# Editing an antibody Fv against a Caldivirga Pcc1-like subunit

Target, the KEOPS complex Pcc1-like subunit from Caldivirga: MRQELIVNVKVRTSDCLNILKALKVDEVGLPEGIKTSINCINDEINYTVSAVVTDPKVTLSVWNTIDDFLRNLKAVLLVEDS

Starting Fv (VH and VL): VH: QVQLVQSGAEVKKPGSSVKVSCKASGGSFSNYAISWVRQAPGQGLEWMGWIFPFVSMTNYAQKFQGRVIITADESSNTAYMELNSLKSEDTAVYYCAKNYNEDGHFIGEGLPGAFDIWGQGTMVTVSS VL: DIVLTQTPLSLPVSLGDQASISCRSSQSLVDSNGNTYLHWYLQKPGQSPKLLIYKASNRFSGVPDRFSGSGSGTDFTLKISRVEAEDLGVYFCSQGFGGFLLTFGAGTKLELK

In silico complex, binder last:
Amino acid sequence: MRQELIVNVKVRTSDCLNILKALKVDEVGLPEGIKTSINCINDEINYTVSAVVTDPKVTLSVWNTIDDFLRNLKAVLLVEDS
Amino acid sequence: QVQLVQSGAEVKKPGSSVKVSCKASGGSFSNYAISWVRQAPGQGLEWMGWIFPFVSMTNYAQKFQGRVIITADESSNTAYMELNSLKSEDTAVYYCAKNYNEDGHFIGEGLPGAFDIWGQGTMVTVSS
Amino acid sequence: DIVLTQTPLSLPVSLGDQASISCRSSQSLVDSNGNTYLHWYLQKPGQSPKLLIYKASNRFSGVPDRFSGSGSGTDFTLKISRVEAEDLGVYFCSQGFGGFLLTFGAGTKLELK
């Protein structure tokens, strides 16, 4: 029955554009059926992952995509704090 | 041990909004998901959505997409659930619940899936 | 949606009976690593739900060993080896496959005959 999964991540940072540039390396190689977007508006990074859920395995792929993004974000944030 | 304490009961008219609070005490709030689950009188449990406070990450049940807003204030260790355009069928007890997970994923203790700590519940009555 | 179907909806018992409650999922809840995302709760009258079993078979802290969970894939069972008065209430299964779009079963009321 469920057709679409959308997950939004919002991170406030005054260094939004520089962090966004550092994160763009991972936009290539997304699993089939998964779309992401990332932008910087009003000192806020907005990351969105969407997919059509035709198979439960898609939700695992969405989570792995987000988990990779969050690992990269943590790494970038630690560099910014140092 | 973490404890979740919710705001008090509310009586609302159809078409209005309600915002229920859920304050965590006894531990850090930022490392796990907070879910909102409701239960209409005499009915089962219905998951509404969750938030990971650290990065303000949310996921909502499709039924509530567009009507529910889940937020968190890390400075006060409080999560909020706001439900808009209330109808009589929204009359229910609203619970917040903390995720328990051993998977070791990046945010908190892993995927939100099992709820080990529950708030006491907040009765919201929608009547004209 | 992953639909969870619980049977029976009402389970009358005498104290000391063995009880068995079924939860069937419309889709597999097991990932490629063997993790199973099916959980069980007990809700006593006037109380919040309490976690009993997580990931199909793991007893949560403080849960008596008369409770056991089993199953994999789509078919899951909660068993109580000897029902005590404190075990009466409504049992729910839930799923959180992939961490998103969580759902609950409709509940099974364990009650005295």

Numbering was sequential along each chain. Binder residues are marked VH or VL, and all others belong to the target. Structures and effects on binding alike were computational judgments, not measurements.

The site combined a strand (L5 to V11) with a helical face (P56 to L77). Initially, CDR-H2 made backbone hydrogen bonds with the strand, CDR-H3 touched W63, L70 and K74, and CDR-L3 reached both regions. Each step was made on, and compared with, the best design so far, called the template.

## 1. VH L111V

VH L111V left predicted binding about the same and was not retained. The CDR-H3 leucine had rested against W63, which the shorter valine no longer steadily reached. A new backbone hydrogen bond from VL G98 to W63 may have offset this and other lost packing.

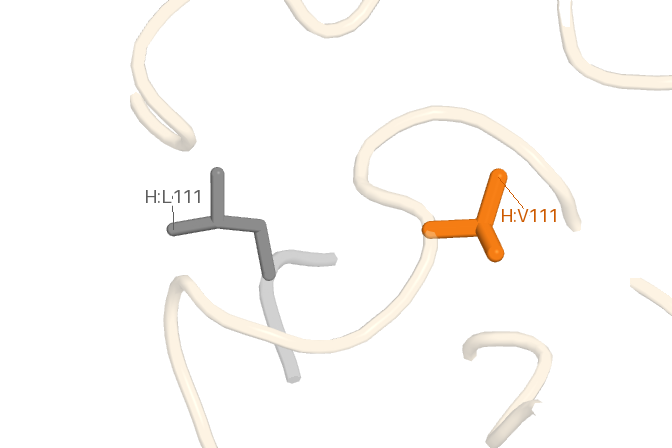
VH L111V, with no target residue near enough to draw; close-ups show old side chains gray, new ones orange and target residues blue. Dashes in these pictures mark polar contacts in a single prediction; the text goes by what most predictions agree on, which may be fewer bonds.

## 2. VH F106L, VL G98Y, VL L101K

With VH F106L, VL G98Y and VL L101K, predicted binding was weaker, and the template stood. VH F106 had contacted K74, VL L101 had met L5, and VL G98 had grazed T59, L60 and W63. The variant could not be placed reliably. Tyrosine may have crowded CDR-L3, though no edit was isolated.

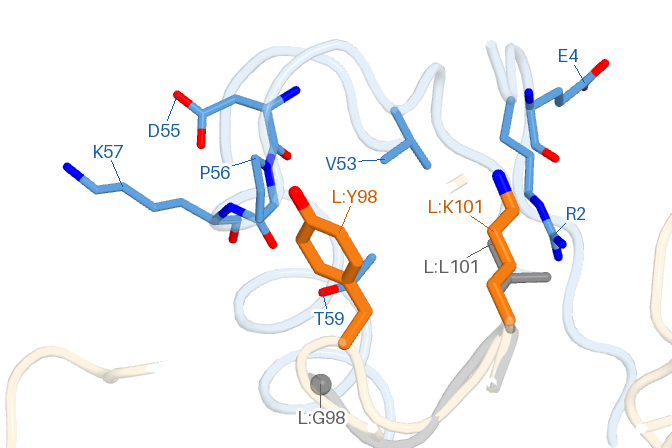
VL G98Y and VL L101K near R2, P56, K57 and T59.

## 3. VH S56D, VH M57V, VH T58L

The calculation disfavored VH S56D, VH M57V and VH T58L, which were discarded. In CDR-H2, the serine had touched K10, the methionine had covered V7, V9 and W63, and the threonine backbone had bonded to N8. No dependable pose emerged, perhaps because three adjacent changes disturbed the strand pairing.

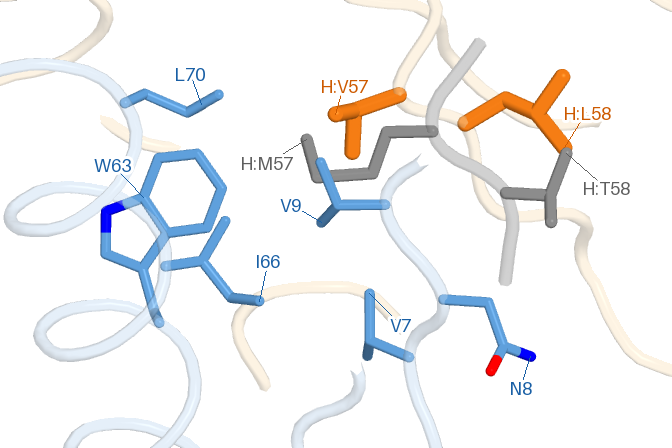
VH M57V and VH T58L beside V7, N8, V9 and W63.

## 4. VH F52I, VH N59D, VL L101I

Expected affinity was essentially unchanged by VH F52I, VH N59D and VL L101I, so the template stayed. The Fv shifted, and VH I52 gained packing against W63 and L70, while VH D59 and VL I101 made no steady contact. New CDR-H1 hydrogen bonds to K74 apparently balanced the loss of backbone bonds to N8 and K10.

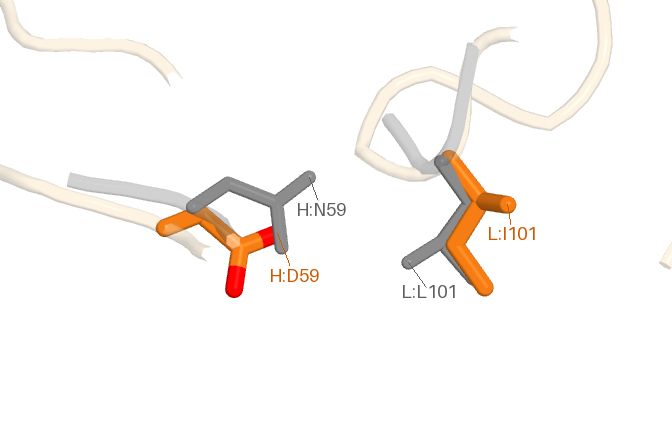
VL L101I and VH N59D, with no target residue near enough to draw.

## 5. VH M57I, VH F106P, VL F97Y

VH M57I, VH F106P and VL F97Y were predicted to diminish binding and were dropped. They replaced residues touching three areas: V7, V9 and W63; K74; and P56 and L60, respectively. With the resulting pose uncertain, contacts could not identify the cause.

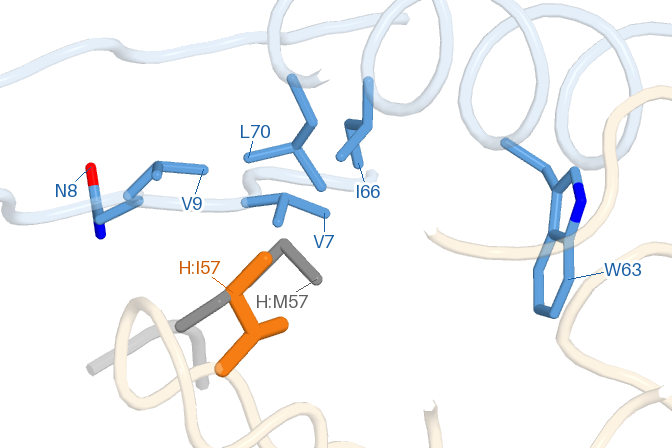
VH M57I amid V7, V9, W63 and I66.

## 6. VH V55D

VH V55D was expected to reduce affinity sharply and was rejected. The CDR-H2 valine had nestled against V9, V11 and L70, its backbone bonded to K10. No reliable pose remained, probably because burying a carboxylate among these nonpolar side chains was costly.

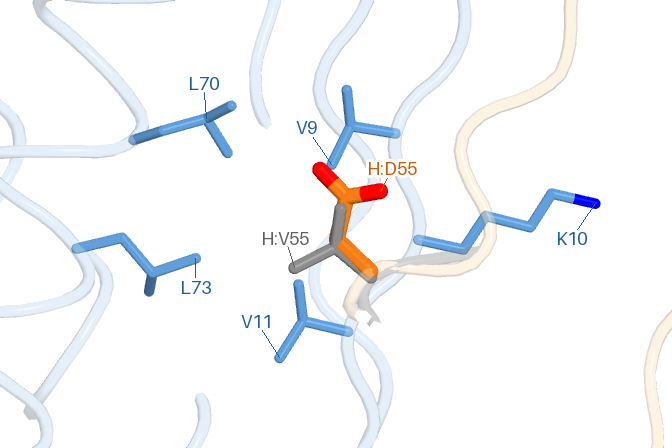
VH V55D facing V9, K10, V11 and L70.

## 7. VH M57T, VL F97Y, VL L101D

Predicted binding was stronger with VH M57T, VL F97Y and VL L101D, and this variant became the template. VH T57 kept the V9 contact and hydrogen-bonded to the N8 backbone, a role suited to a small hydroxyl side chain beside a strand. VL Y97 added K57 to its partners P56 and L60, while VL D101 gave up L5. The Fv shifted, trading CDR-H2's backbone pairing with N8 and K10 for CDR-H1 bonds to K74. No single edit could be credited.

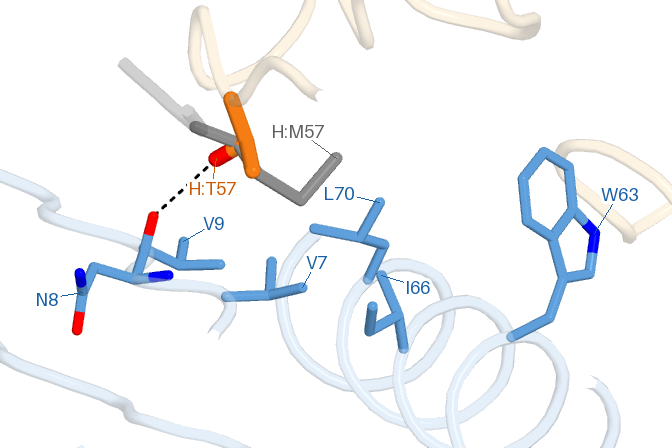
VH M57T beside V7, N8, V9 and W63.

## 8. VH F106L, VH P112Y, VH A114I

The combination VH F106L, VH P112Y and VH A114I was strongly disfavored by the calculation and set aside. VH F106 had lain against L70 and R71 with a backbone bond to D67, VH P112 had contacted W63, and VH A114 had no steady partner. The Fv no longer settled convincingly, possibly because the substitutions reshaped CDR-H3.

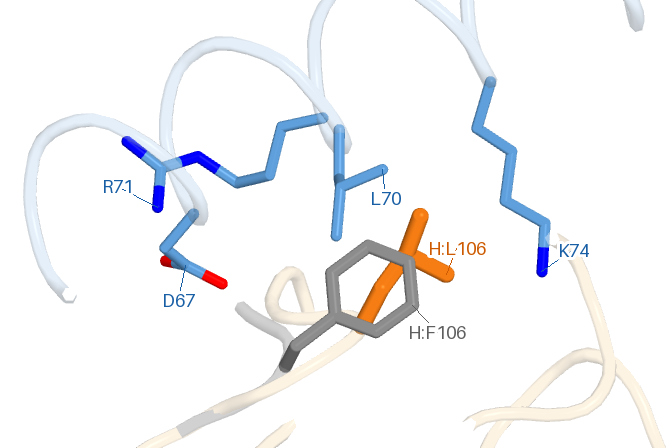
VH F106L near D67, L70, R71 and K74.

## 9. VH N31K, VH H105T, VL G96Y

After VH N31K, VH H105T and VL G96Y, predicted binding was much weaker, and none was kept. VH N31 and VH H105 had hydrogen-bonded to K74 and D67, respectively, while VL G96 had skimmed L60. No trustworthy pose resulted. Lysine could have repelled K74, and threonine may have been too short for D67.

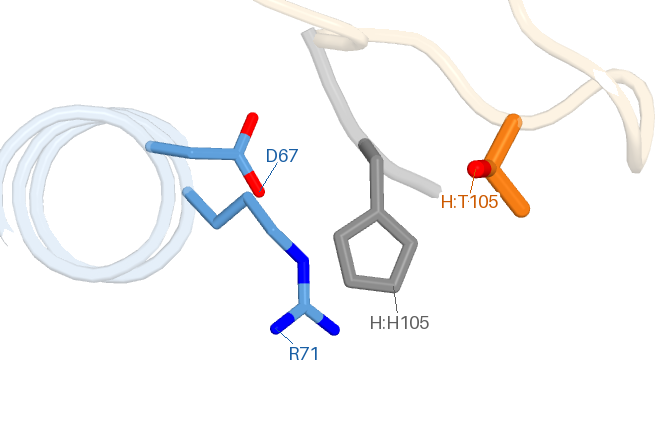
VH H105T opposite D67 and R71.

## 10. VH G104W, VH H105E, VH F106R

VH G104W, VH H105E and VH F106R were predicted to diminish binding greatly and went no further. This CDR-H3 stretch had supplied hydrogen bonds to R71 and D67. The variant's placement was uncertain, but glutamate near D67 and arginine near R71 would plausibly have opposed like charges.

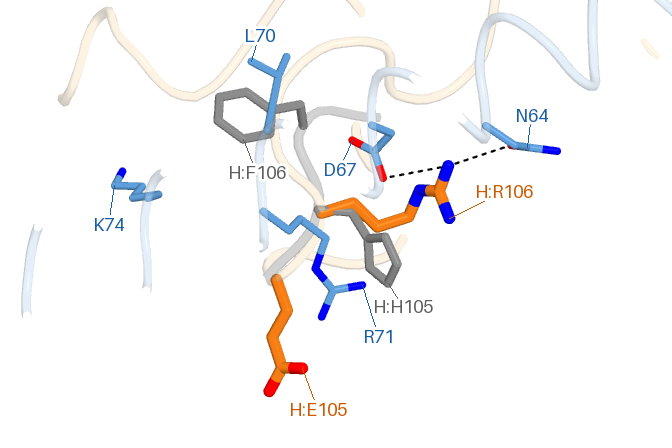
VH F106R and VH H105E near D67, L70 and R71.

## 11. VH G108V

The calculation heavily disfavored VH G108V, leaving the template in place. Although the glycine had made no steady contact, replacing it left no credible pose. CDR-H3 may have needed the space or backbone angles that glycine allows.

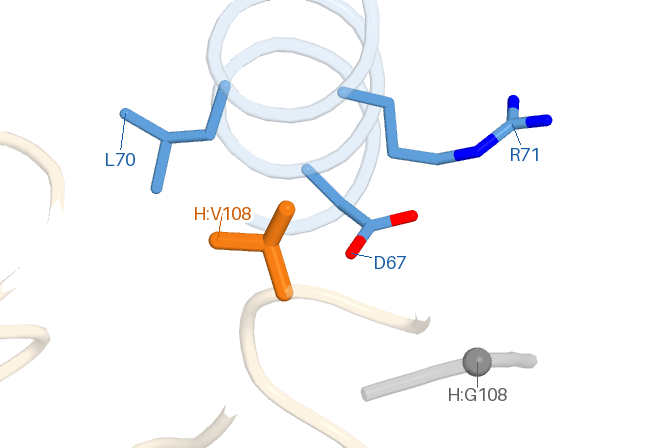
VH G108V near D67, L70 and R71.

## 12. VH S30N, VH F106P, VL G99A

Together, VH S30N, VH F106P and VL G99A were expected to enhance affinity, and all entered the template. The glycine in CDR-L3 had only brushed T59 and W63, whereas VL A99 packed against L60 and W63 and made a backbone bond to T59. Its methyl group plausibly filled a small nonpolar gap.

VH N30 retained only the backbone bond to K74, and VH P106 lost steady contact, but the VH E109 and VH G110 backbones gained bonds to D67 and W63. Proline had also appeared in step 5, so its individual effect remained unresolved.

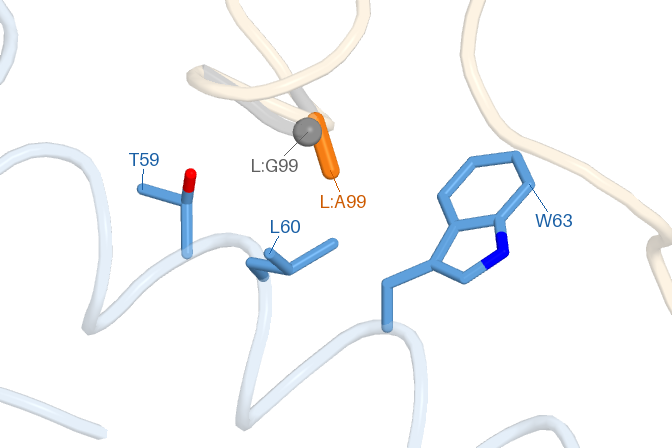
VL G99A beside T59, L60 and W63.

## 13. VH G110V

Predicted binding became far weaker with VH G110V, which was discarded. The glycine backbone had hydrogen-bonded to W63, and the variant had no well-defined pose. A branched side chain probably obstructed that close approach or strained the loop.

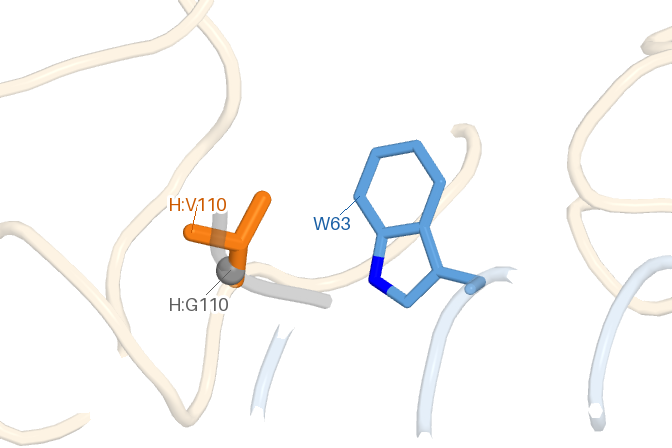
VH G110V next to W63.

## 14. VH F52V, VH F54M, VL Y37N

VH F52V, VH F54M and VL Y37N were expected to reduce affinity and were not adopted. VH V52 and VL N37 only grazed L70 and L60, which their aromatic predecessors had packed against. VH M54 kept K74 but exchanged L77 for L73. Thinner coverage of these leucines, along with lost contacts to R2, may have outweighed gains in CDR-H3.

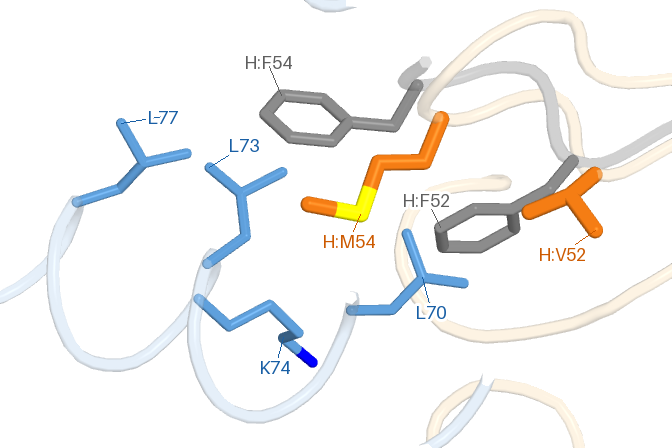
VH F54M and VH F52V along L70, L73, K74 and L77.

## 15. VH T57I, VH P112E, VL D101G

A large drop in affinity was expected from VH T57I, VH P112E and VL D101G, so the template held. VH T57 had touched V9, VH P112 had lain against W63, and VL D101 had by then formed a salt bridge with R2. No secure pose was found. Losing that bridge and bringing a charge against tryptophan were both plausible causes.

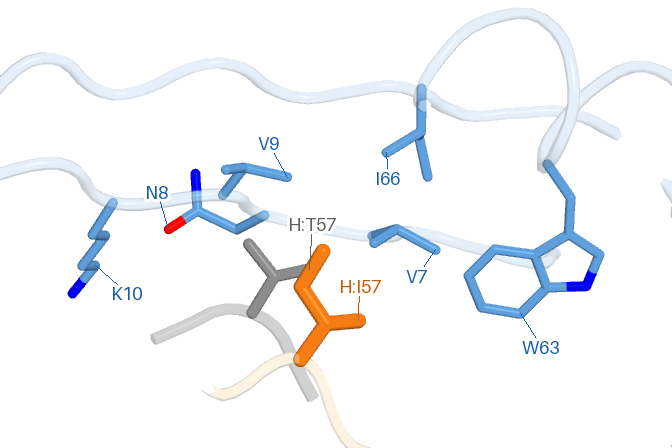
VH T57I beside V7, N8, V9 and W63.

## 16. VH E109N

VH E109N was predicted to boost binding and was carried forward. The glutamate had packed against W63 and I66 with a backbone bond to D67, whereas asparagine only skirted N64 and D67. Meanwhile, VH A33, VH F52 and VH F54 gained packing with W63, I66 and L73, respectively. Removing a negative charge near D67 and vacating the nonpolar surface may have let these residues settle closer.

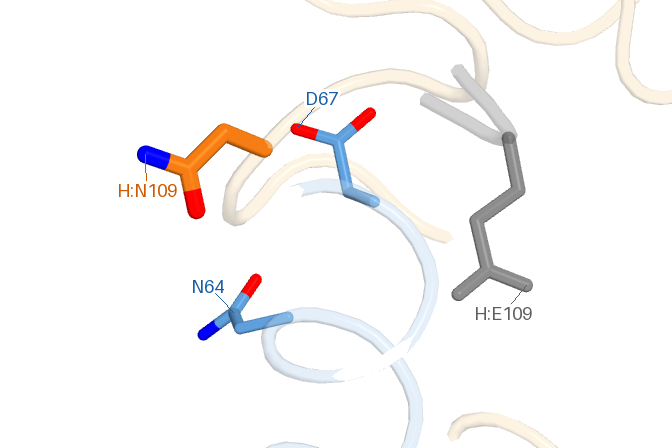
VH E109N near N64 and D67.

## 17. VH T57Q, VH N109M, VL Y37H

VH T57Q, VH N109M and VL Y37H made predicted binding much weaker and were rejected. VH Q57 touched V7 but lost N8 and V9, while VL H37 still met L60. VH M109 spread over W63, I66, D67 and L70, yet VH A33 and VH F52 lost their hold on W63. A long side chain here may have displaced more useful packing, although the edits were not separated.

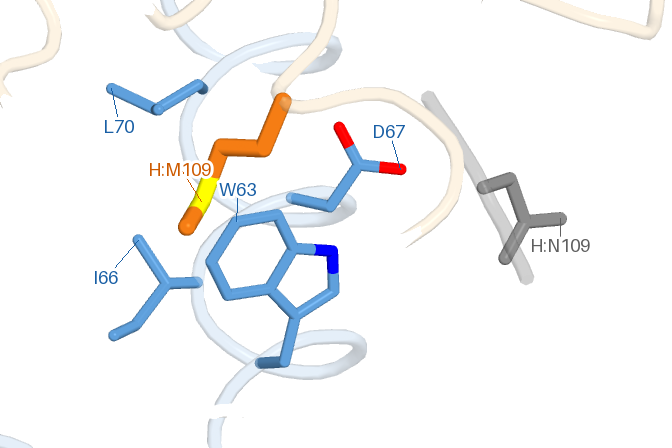
VH N109M against W63, I66, D67 and L70.

## 18. VH N109S, VL F100T, VL D101E

The calculation strongly disfavored VH N109S, VL F100T and VL D101E, and the template was retained. VH S109 gained a backbone bond to D67. However, VL F100 had spanned L5, V7, V62 and W63, whereas threonine reached only T59, and VL E101 lost the R2 salt bridge despite its conserved charge. CDR-H2 also lost bonds to N8 and R2. Emptying the hydrophobic pocket plausibly contributed.

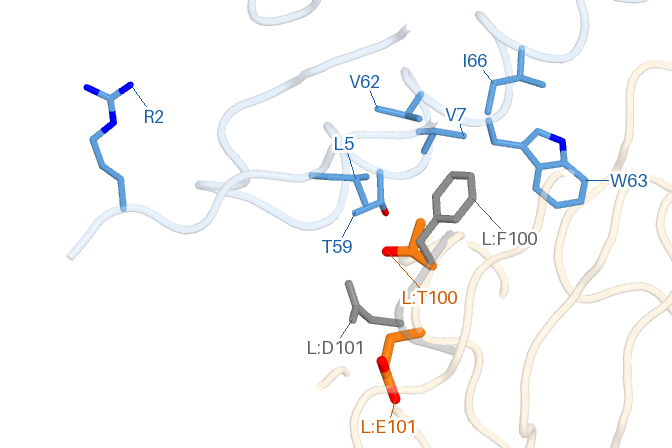
VL F100T and VL D101E near R2, L5, V7, V62 and W63.

## Final design and site preferences

The best design came from step 16, with a confidently modelled interface and far stronger predicted binding than the start. It carried VH S30N, VH M57T, VH F106P, VH E109N, VL F97Y, VL G99A and VL L101D.

Final Fv: VH: QVQLVQSGAEVKKPGSSVKVSCKASGGSFNNYAISWVRQAPGQGLEWMGWIFPFVSTTNYAQKFQGRVIITADESSNTAYMELNSLKSEDTAVYYCAKNYNEDGHPIGNGLPGAFDIWGQGTMVTVSS VL: DIVLTQTPLSLPVSLGDQASISCRSSQSLVDSNGNTYLHWYLQKPGQSPKLLIYKASNRFSGVPDRFSGSGSGTDFTLKISRVEAEDLGVYFCSQGYGAFDLTFGAGTKLELK

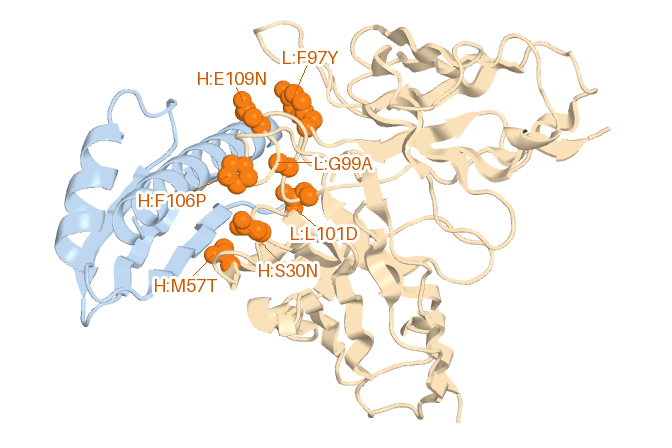
The final complex, with the target pale blue, the binder pale orange and side chains differing from the start as orange spheres.

The predictions favored nonpolar coverage centered on W63. VL F100 lay between strand and helix, VH W50, VH F52 and VH P112 surrounded W63, and the small VL A99 fitted beside L60. VH V55 covered V9 and L70, while aromatic VH F54 and VL Y37 covered leucines of the helical face. Favored polar partners were VH T57 for the N8 backbone, VL D101 for R2 and VH H105 for D67, although these and most packing preferences rested on combined edits.

Single edits gave the clearest guidance: the predictions favored valine over aspartate at VH 55, glycine over valine at VH 108 and VH 110, and asparagine over glutamate at VH 109. They argued against burying charge in the nonpolar patch, adding bulk where the CDR-H3 backbone approached the helix and, more tentatively, shrinking the aromatic residues that covered it.